# Shaping a nanobody against Nhp6

A proline set within a helix is the most distinctive residue of this site on non-histone chromosomal protein 6 (Nhp6), a fungal DNA-binding protein. Our binder is a nanobody, numbered sequentially along its chain, as is the target.

Target: MPKAAAKSKTTGKVEKRRAKKDPNAPKRGLSAYMFFANEQRENVREENPGVSFGQVGKILGERWKALSDKQRAPYEAKAAADKKRYEDEKQAYNAEADEEESS

Starting nanobody: QVQLVESGGGLVQAEGSLRLSCLVSGDISSVNSMGWYRQAPGKQREFVARITRFGITNYADSVRGRFTISKDNSKKTLYLQMGSLQPEDTAVYYCRLKLNLSYWGQGTQVTVSS

Folding the sequences together gives this model.
């Protein structure tokens, strides 16, 4: 009975994910929260000297949750623009990959 | 190049109120971080209140509910309305704008007598 690491009865090979990471692949768009957090992180650190990295993240999350819809709107706009940037880059990337495969 | 001038400090009895003003020499409508800090004798400067260009406000726990930060873009002025003042609020209060660099005012003394 193979010990395992394995669930190898159906597989002649050990399954691993292998990912070919293409450094030129487009990066996914940032969320509205991430735009907020990136903008506000240093302010939180200045306001709370000596707090841990994890506590800074907790404070940012709490502040994001407390925003009104109007206050969130600029960050949602940034996220929408970044999503469009990602979609445009992904379309161009996929067209380049198809061209490379056909040549 | 940005100048900040605080005013409105003074001597006040406990439970009293003061309104601090900070006049800015330039546009403040696009400034993402503006605020007030204070420094009591023998202590480090501490955060009091901050307002962003989108109106997001944050306060130190020690002043929450008693102080209100606001701004008027047309007057290029940042305000701190201080209510229910206590002797422990005695300090020099500094206005701050954060752009590429931090710009600080000269400070205004607030003294709260018991």
């Amino acid at each position: 009975m193979p010990k395992a690491a394995a669930k190898s009865k159906t597989t002649g090979k050990v399954e691993k994910r292998r990912a070919k990471k293409d450094p030129n692949a487009p990066k996914r768009g940032l969320s509205a929260y991430m735009f907020f957090a990136n903008e506000q992180r240093e302010n939180v650190r200045e306001e709370n000297p000596g707090v841990s990295f994890g506590q800074v993240g907790k404070i940012l999350g709490e502040r994001w949750k407390a925003l009104s819809d109007k206050q969130r709107a600029p960050y949602e706009a940034k996220a929408a623009a970044d999503k469009k940037r990602y979609e445009d880059e992904k379309q161009a990337y996929n067209a380049e990959a198809d061209e490379e495969e056909s040549s | 190049q940005v100048q900040l001038v605080e005013s409105g400090g003074g001597l006040v009895q406990a439970e009293g109120s003061l309104r601090l003003s900070c006049l800015v020499s330039g546009d403040i409508s696009s400034v993402n971080s503006m605020g007030w800090y204070r420094q009591a004798p023998g202590k480090q400067r501490e955060f009091v209140a901050r307002i962003t260009r989108f109106g997001i406000t944050n306060y130190a726990d020690s002043v929450r509910g008693r102080f209100t930060i606001s701004k008027d873009n047309s007057k290029k002025t940042l305000y701190l309305q201080m209510g229910s003042l206590q002797p422990e609020d005695t300090a020099v209060y500094y206005c701050r704008l954060k752009l590429n660099l931090s710009y600080w005012g000269q400070g205004t003394q607030v003294t709260v007598s018991s």

All structures and binding outcomes here are computed, not measured. Each round makes substitutions in the best design so far and is compared with it.

## Round 1

Do Ser33 to Leu (CDR1), Phe54 to Trp (CDR2) and Lys98 to His (CDR3) improve predicted binding? No, it regresses. Neither this variant nor the starting design docks convincingly, so contacts cannot explain the difference.

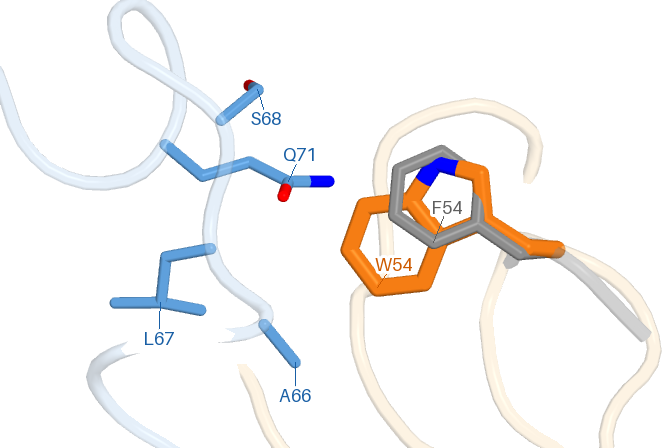
Phe54 to Trp near target Leu67 and Gln71, with the old binder overlaid on the new pose (old side chain gray, new orange, target blue). Only one of the repeated predictions is pictured each time, with dashes for its possible hydrogen bonds; the text follows the consensus of the predictions, so the two can differ.

## Round 2

Is there a predicted penalty from Phe54 to Tyr and Thr57 to Ile, both in CDR2? None; they bring a large bonus and are kept. A credible pose emerges, with Tyr54 against target Pro74 and Tyr75, ring-shaped partners that suit an aromatic side chain. Ile57 makes no lasting contact, though an indirect contribution remains possible.

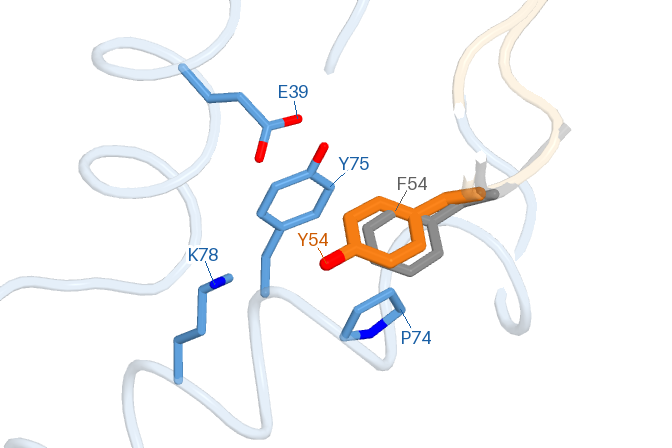
Phe54 to Tyr beside target Pro74 and Tyr75.

## Round 3

Is modelled binding preserved, improved or reduced after Tyr54 to His and Asn58 to Trp in CDR2? Sharply reduced, and the pose becomes uncertain. Histidine offers target Pro74 and Tyr75 a smaller, more polar ring, while bulky tryptophan replaces an asparagine that hydrogen-bonded to target Arg63. Either could be responsible.

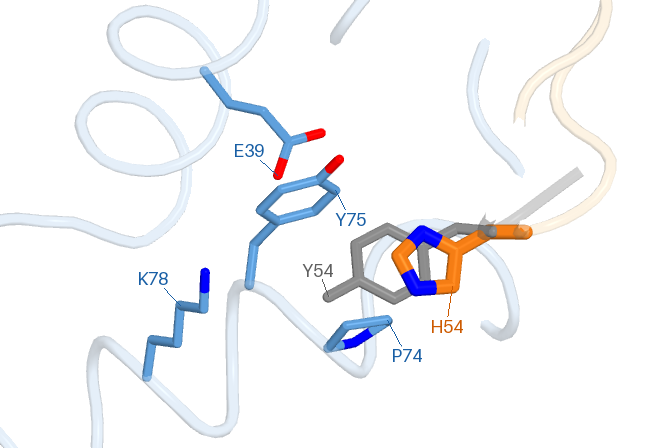
Tyr54 to His beside target Pro74 and Tyr75.

## Round 4

Do the CDR2 substitutions Thr52 to His, Arg53 to Lys and Asn58 to Gly improve predicted binding? Yes, and all three carry forward. Thr52 only grazed target Gln40, whereas His52 hydrogen-bonds to Glu39, Gln40 and Asn43. Unlike the uninvolved arginine, Lys53 forms a salt bridge with target Glu39, despite the like charge of Lys78 nearby. These gains plausibly outweigh position 58's lost bond to target Arg63.

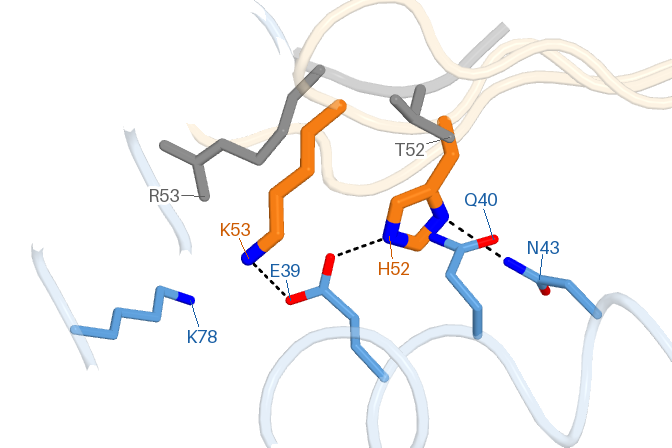
Thr52 to His and Arg53 to Lys among target Glu39, Gln40, Asn43 and Lys78.

## Round 5

Any predicted penalty from Arg50 to Gly, Tyr54 to Ile and Gly58 to Lys in CDR2? Yes, a large one, leaving no reliable pose. Arg50 had salt bridges with target Glu46 and Glu47 and a hydrogen bond to Asn43, none of which glycine can supply. Position 54 also loses its ring, so the blame is unresolved.

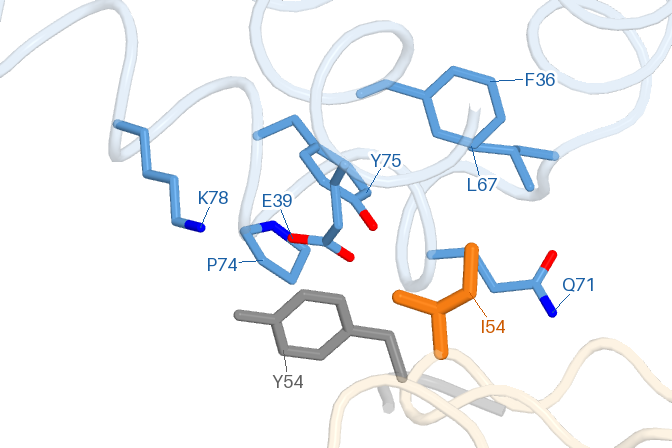
Tyr54 to Ile near target Gln71, Pro74 and Tyr75.

## Round 6

What becomes of modelled binding after Gly55 to Asp and Gly58 to Ser in CDR2? It is roughly preserved, and the variant is set aside. Asp55 keeps glycine's backbone hydrogen bond with target Gln71, and Ser58 adds a bond to Glu47. Lost packing by binder Ile56 and framework Phe47 may offset that gain.

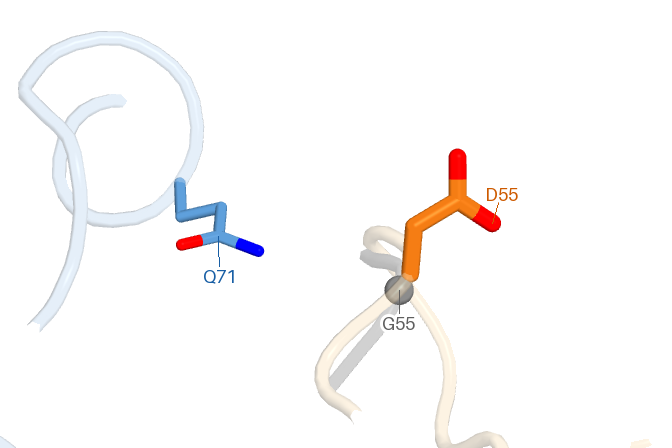
Gly55 to Asp beside target Gln71.

## Round 7

Do Arg50 to Leu, Tyr54 to Arg and Gly58 to Leu improve predicted binding? No, it regresses badly, with no dependable pose. Leucine cannot reproduce Arg50's salt bridges, and Arg54 would bring positive charge near target Lys78, a possible further cost.

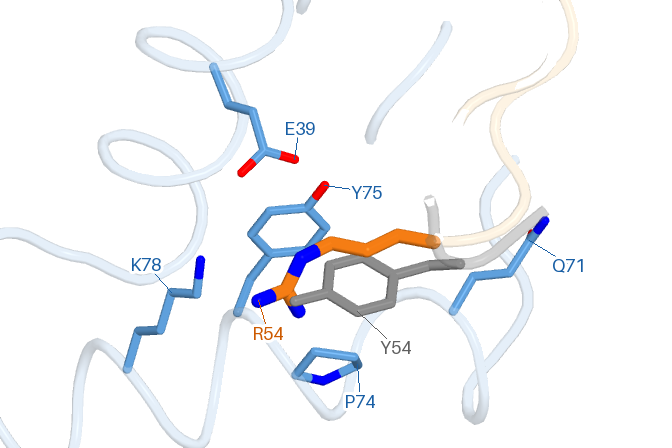
Tyr54 to Arg near target Pro74, Tyr75 and Lys78, overlaid on the earlier pose.

## Round 8

Is a penalty expected from Arg50 to Tyr, Tyr54 to Ile and Gly55 to Tyr? Yes, a clear one. Tyr50 trades salt bridges for hydrogen bonds to target Glu47 and Arg63. Ile54 packs against target Leu67, Gln71 and Tyr75 but misses Pro74, and position 55 loses its bond with Gln71. Docking is thus possible without a ring at 54, although this combination fares worse.

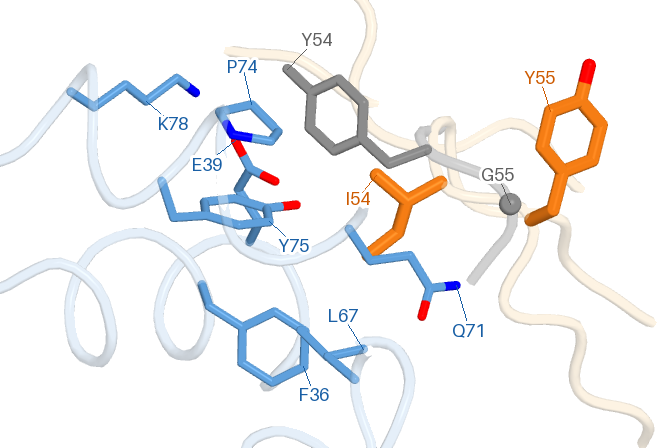
Tyr54 to Ile and Gly55 to Tyr near target Leu67, Gln71 and Tyr75.

## Round 9

How does predicted binding respond to Lys53 to His and Tyr59 to Asn in CDR2? It is greatly reduced. Mostly uncharged, His53 gives up the salt bridge to target Glu39 and merely brushes Tyr75, while binder positions 52, 55 and 56 also shed contacts. Position 59 hardly meets the target in either form, making the lysine the likelier loss.

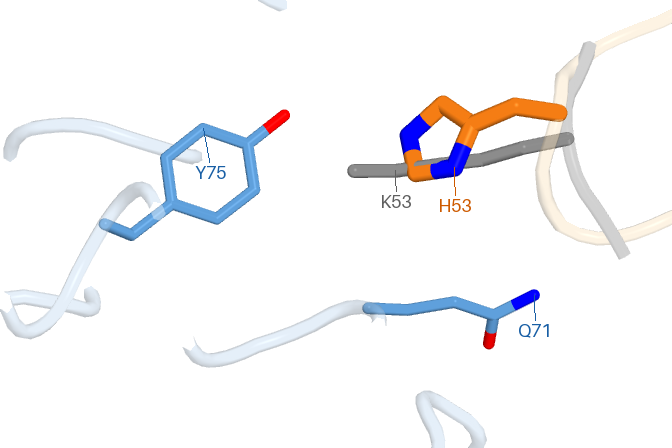
Lys53 to His near target Gln71 and Tyr75, with the old binder overlaid on the new pose.

## Round 10

Are Arg50 to Lys and Tyr54 to Arg a predicted improvement? No, they are a steep regression, and docking becomes unreliable. Lysine conserves the charge at 50, so suspicion leans toward replacing the ring that lay against target Pro74 and Tyr75.

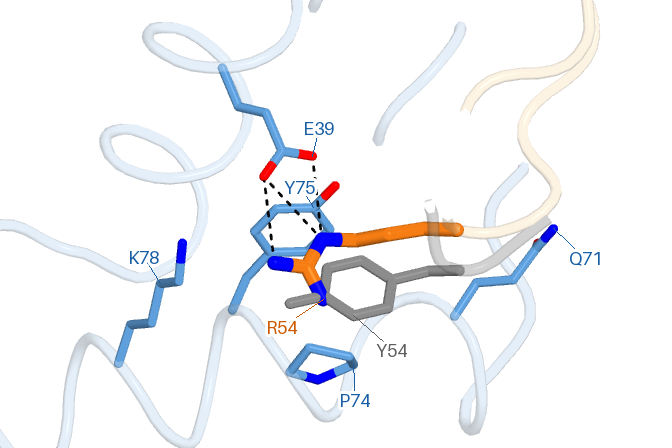
Tyr54 to Arg near target Pro74, Tyr75 and Lys78.

## Round 11

Any modelled penalty from Tyr54 to Gly and Gly55 to Glu? Yes, a heavy one, with no convincing pose. Both old residues made backbone hydrogen bonds with target Gln71. Removing the tyrosine side chain probably leaves Pro74 and Tyr75 uncovered and loosens the binder's loop.

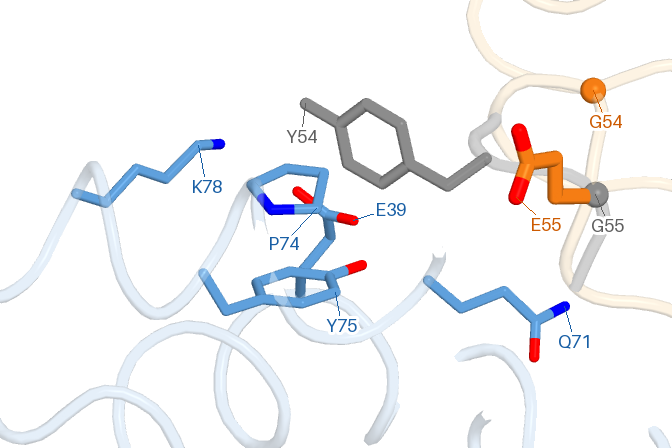
Tyr54 to Gly and Gly55 to Glu near target Gln71, Pro74 and Tyr75, overlaid on the earlier pose.

## Round 12

Is predicted binding preserved, improved or reduced by Arg50 to Phe and Gly58 to Glu? Reduced. Phe50 rests on target Glu47 without arginine's polar bonds. Glu58 gains a salt bridge to target Arg63 but also sits close to Glu47, where repulsion may cancel the benefit.

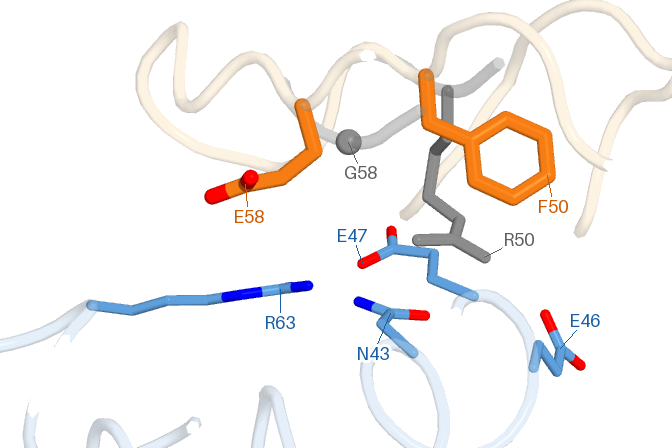
Arg50 to Phe and Gly58 to Glu near target Glu46, Glu47 and Arg63.

## Round 13

Do Ile56 to Val and Tyr59 to Ser in CDR2 improve modelled binding? No, it falls steeply and the pose is in doubt. Ile56 nestled against target Gln40, Leu67 and Tyr75, a space that valine, one carbon smaller, may underfill. Tyr59 makes little contact but could support the loop.

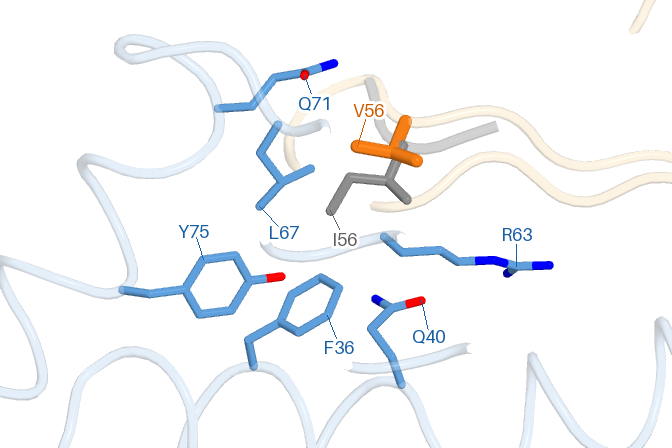
Ile56 to Val among target Gln40, Leu67 and Tyr75.

## Round 14

Is there a predicted penalty from His52 to Thr and Gly55 to Glu? Essentially none, and no bonus either, so neither is kept. Glu55 retains the backbone bond with target Gln71. Thr52 loses histidine's hydrogen bonds, and Lys53 loses both its salt bridge to target Glu39 and its unfavorable proximity to Lys78. The contacts do not readily explain the tie.

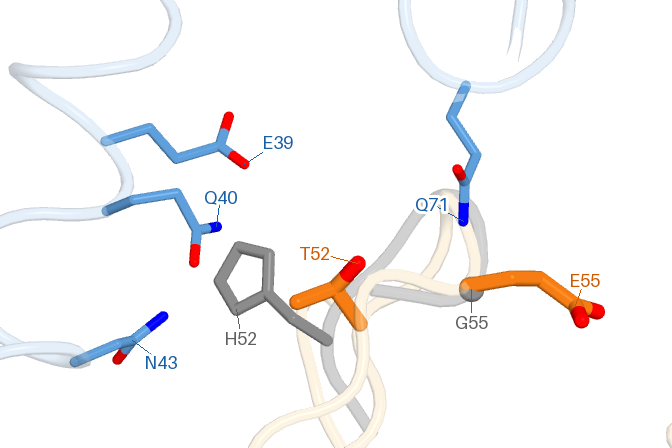
His52 to Thr and Gly55 to Glu near target Gln40, Asn43 and Gln71.

## Round 15

Where do Lys53 to Asn and Gly58 to Glu leave predicted binding? Much reduced, without a trustworthy pose. Neutral asparagine cannot form a salt bridge with target Glu39, and Glu58 adds negative charge to a binder facing an acidic helix. Both may contribute.

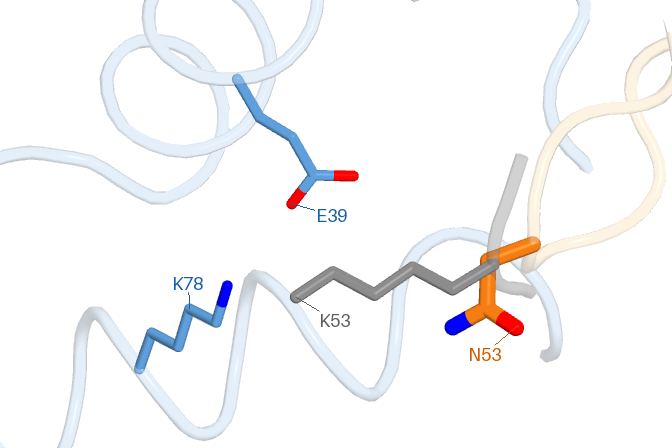
Lys53 to Asn near target Glu39 and Lys78.

## Round 16

Do Arg50 to Gln and Gly55 to Asp improve predicted binding? Yes, and both are kept. Gln50 exchanges arginine's salt bridges for a hydrogen bond to target Glu47, while Asp55 keeps the backbone bond with Gln71. His52 now bonds to target Asn43 and Glu47, and Ile56 reaches Arg63, though the framework loses contact with Glu46. The smaller glutamine may let the loop settle better, but neither substitution is tested alone.

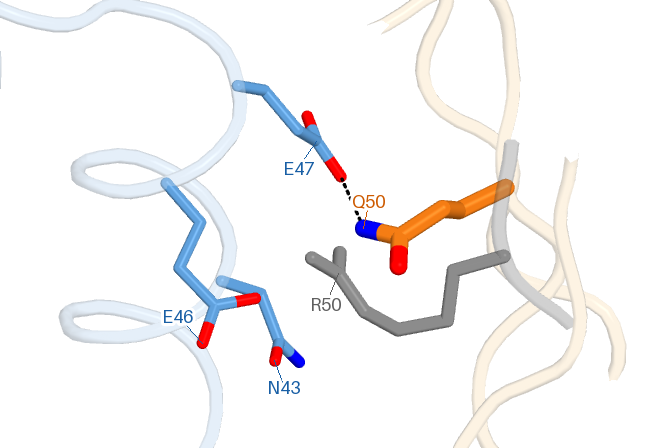
Arg50 to Gln near target Asn43, Glu46 and Glu47.

## Round 17

Any expected penalty from Gln50 to Thr and His52 to Thr? Yes, a large one. Thr50 still bonds to target Glu47, but Thr52 only skims Gln40 and Asn43, and Lys53's salt bridge disappears. Since Thr52 was tolerated in round 14, its cost may depend on its neighbors.

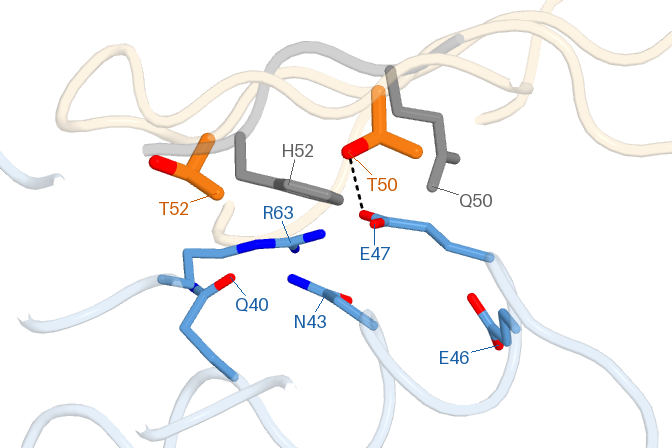
Gln50 to Thr and His52 to Thr near target Gln40, Asn43 and Glu47.

## Round 18

Is modelled binding preserved, improved or reduced after Ser33 to Arg, Tyr54 to Ile and, in CDR3, Arg96 to Tyr? Strongly reduced, with no reliable docking. Ser33 only grazed target Asn43, but Arg96 formed a salt bridge with Glu46. Removing that charge along with the ring at 54 plausibly weakens two separate anchors.

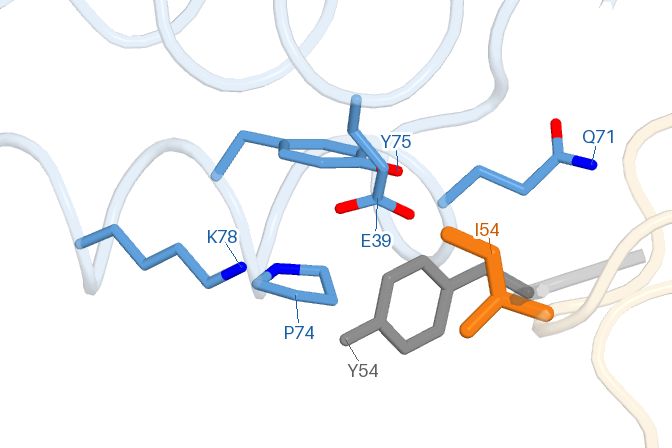
Tyr54 to Ile near target Gln71, Pro74 and Tyr75.

## Round 19

Do Tyr54 to Phe and Lys98 to Gly improve predicted binding? No, it drops sharply and the pose becomes uncertain. Glycine cannot make Lys98's salt bridges to target Glu42 and Glu46. Phenylalanine lacks only tyrosine's hydroxyl, whose importance cannot be separated from that loss.

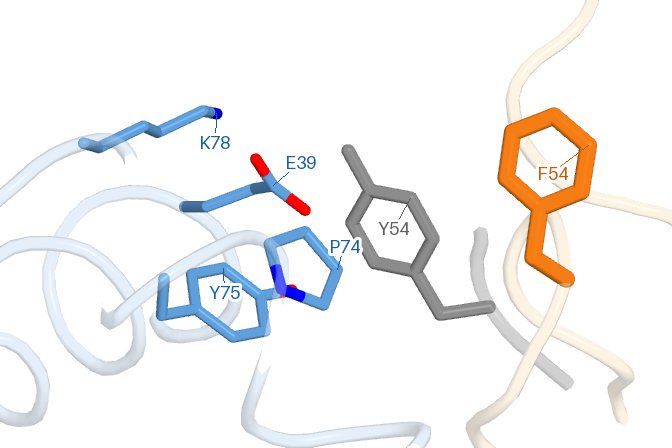
Tyr54 to Phe beside target Pro74 and Tyr75, overlaid on the earlier pose.

## What the target wants

The best design comes from round 16, with a confidently modelled interface and predicted binding far above the start. It carries Gln50, His52, Lys53, Tyr54, Asp55, Ile57 and Gly58.

Final nanobody: QVQLVESGGGLVQAEGSLRLSCLVSGDISSVNSMGWYRQAPGKQREFVAQIHKYDIIGYADSVRGRFTISKDNSKKTLYLQMGSLQPEDTAVYYCRLKLNLSYWGQGTQVTVSS

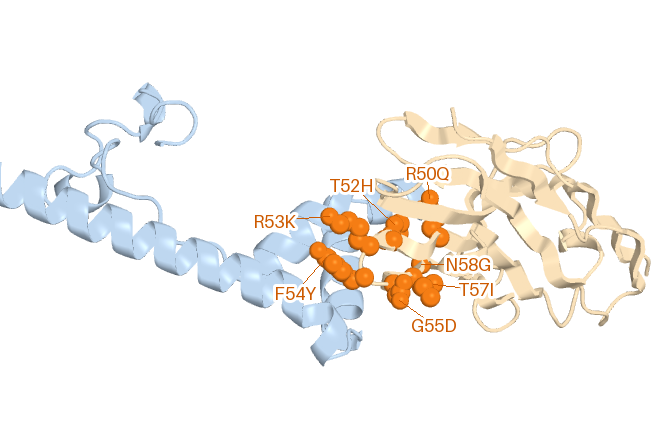
The final complex, with the target pale blue, the binder pale orange and side chains that differ from the start as orange spheres.

The predictions favor a CDR2 that pairs hydrophobic packing with polar bonds. Binder Tyr54 covers target Pro74 and Tyr75, while Ile56 packs against Phe36, Gln40, Arg63, Leu67 and Tyr75. Gln50 and His52 supply hydrogen bonds to target Glu47, with the histidine also reaching Asn43. Position 55 bonds with target Gln71 through the backbone and can accept glycine or an acidic residue.

They also favor positive charge facing the target's acidic helix: binder Lys53 for Glu39, Arg96 for Glu46, and Lys98 for Glu42 and Glu46. Position 50 can do without it.

Because substitutions always come in groups, the cautions are inferences. The predictions argue against replacing Tyr54, shortening Ile56, removing the charges at 53, 96 or 98, and placing large side chains at 58.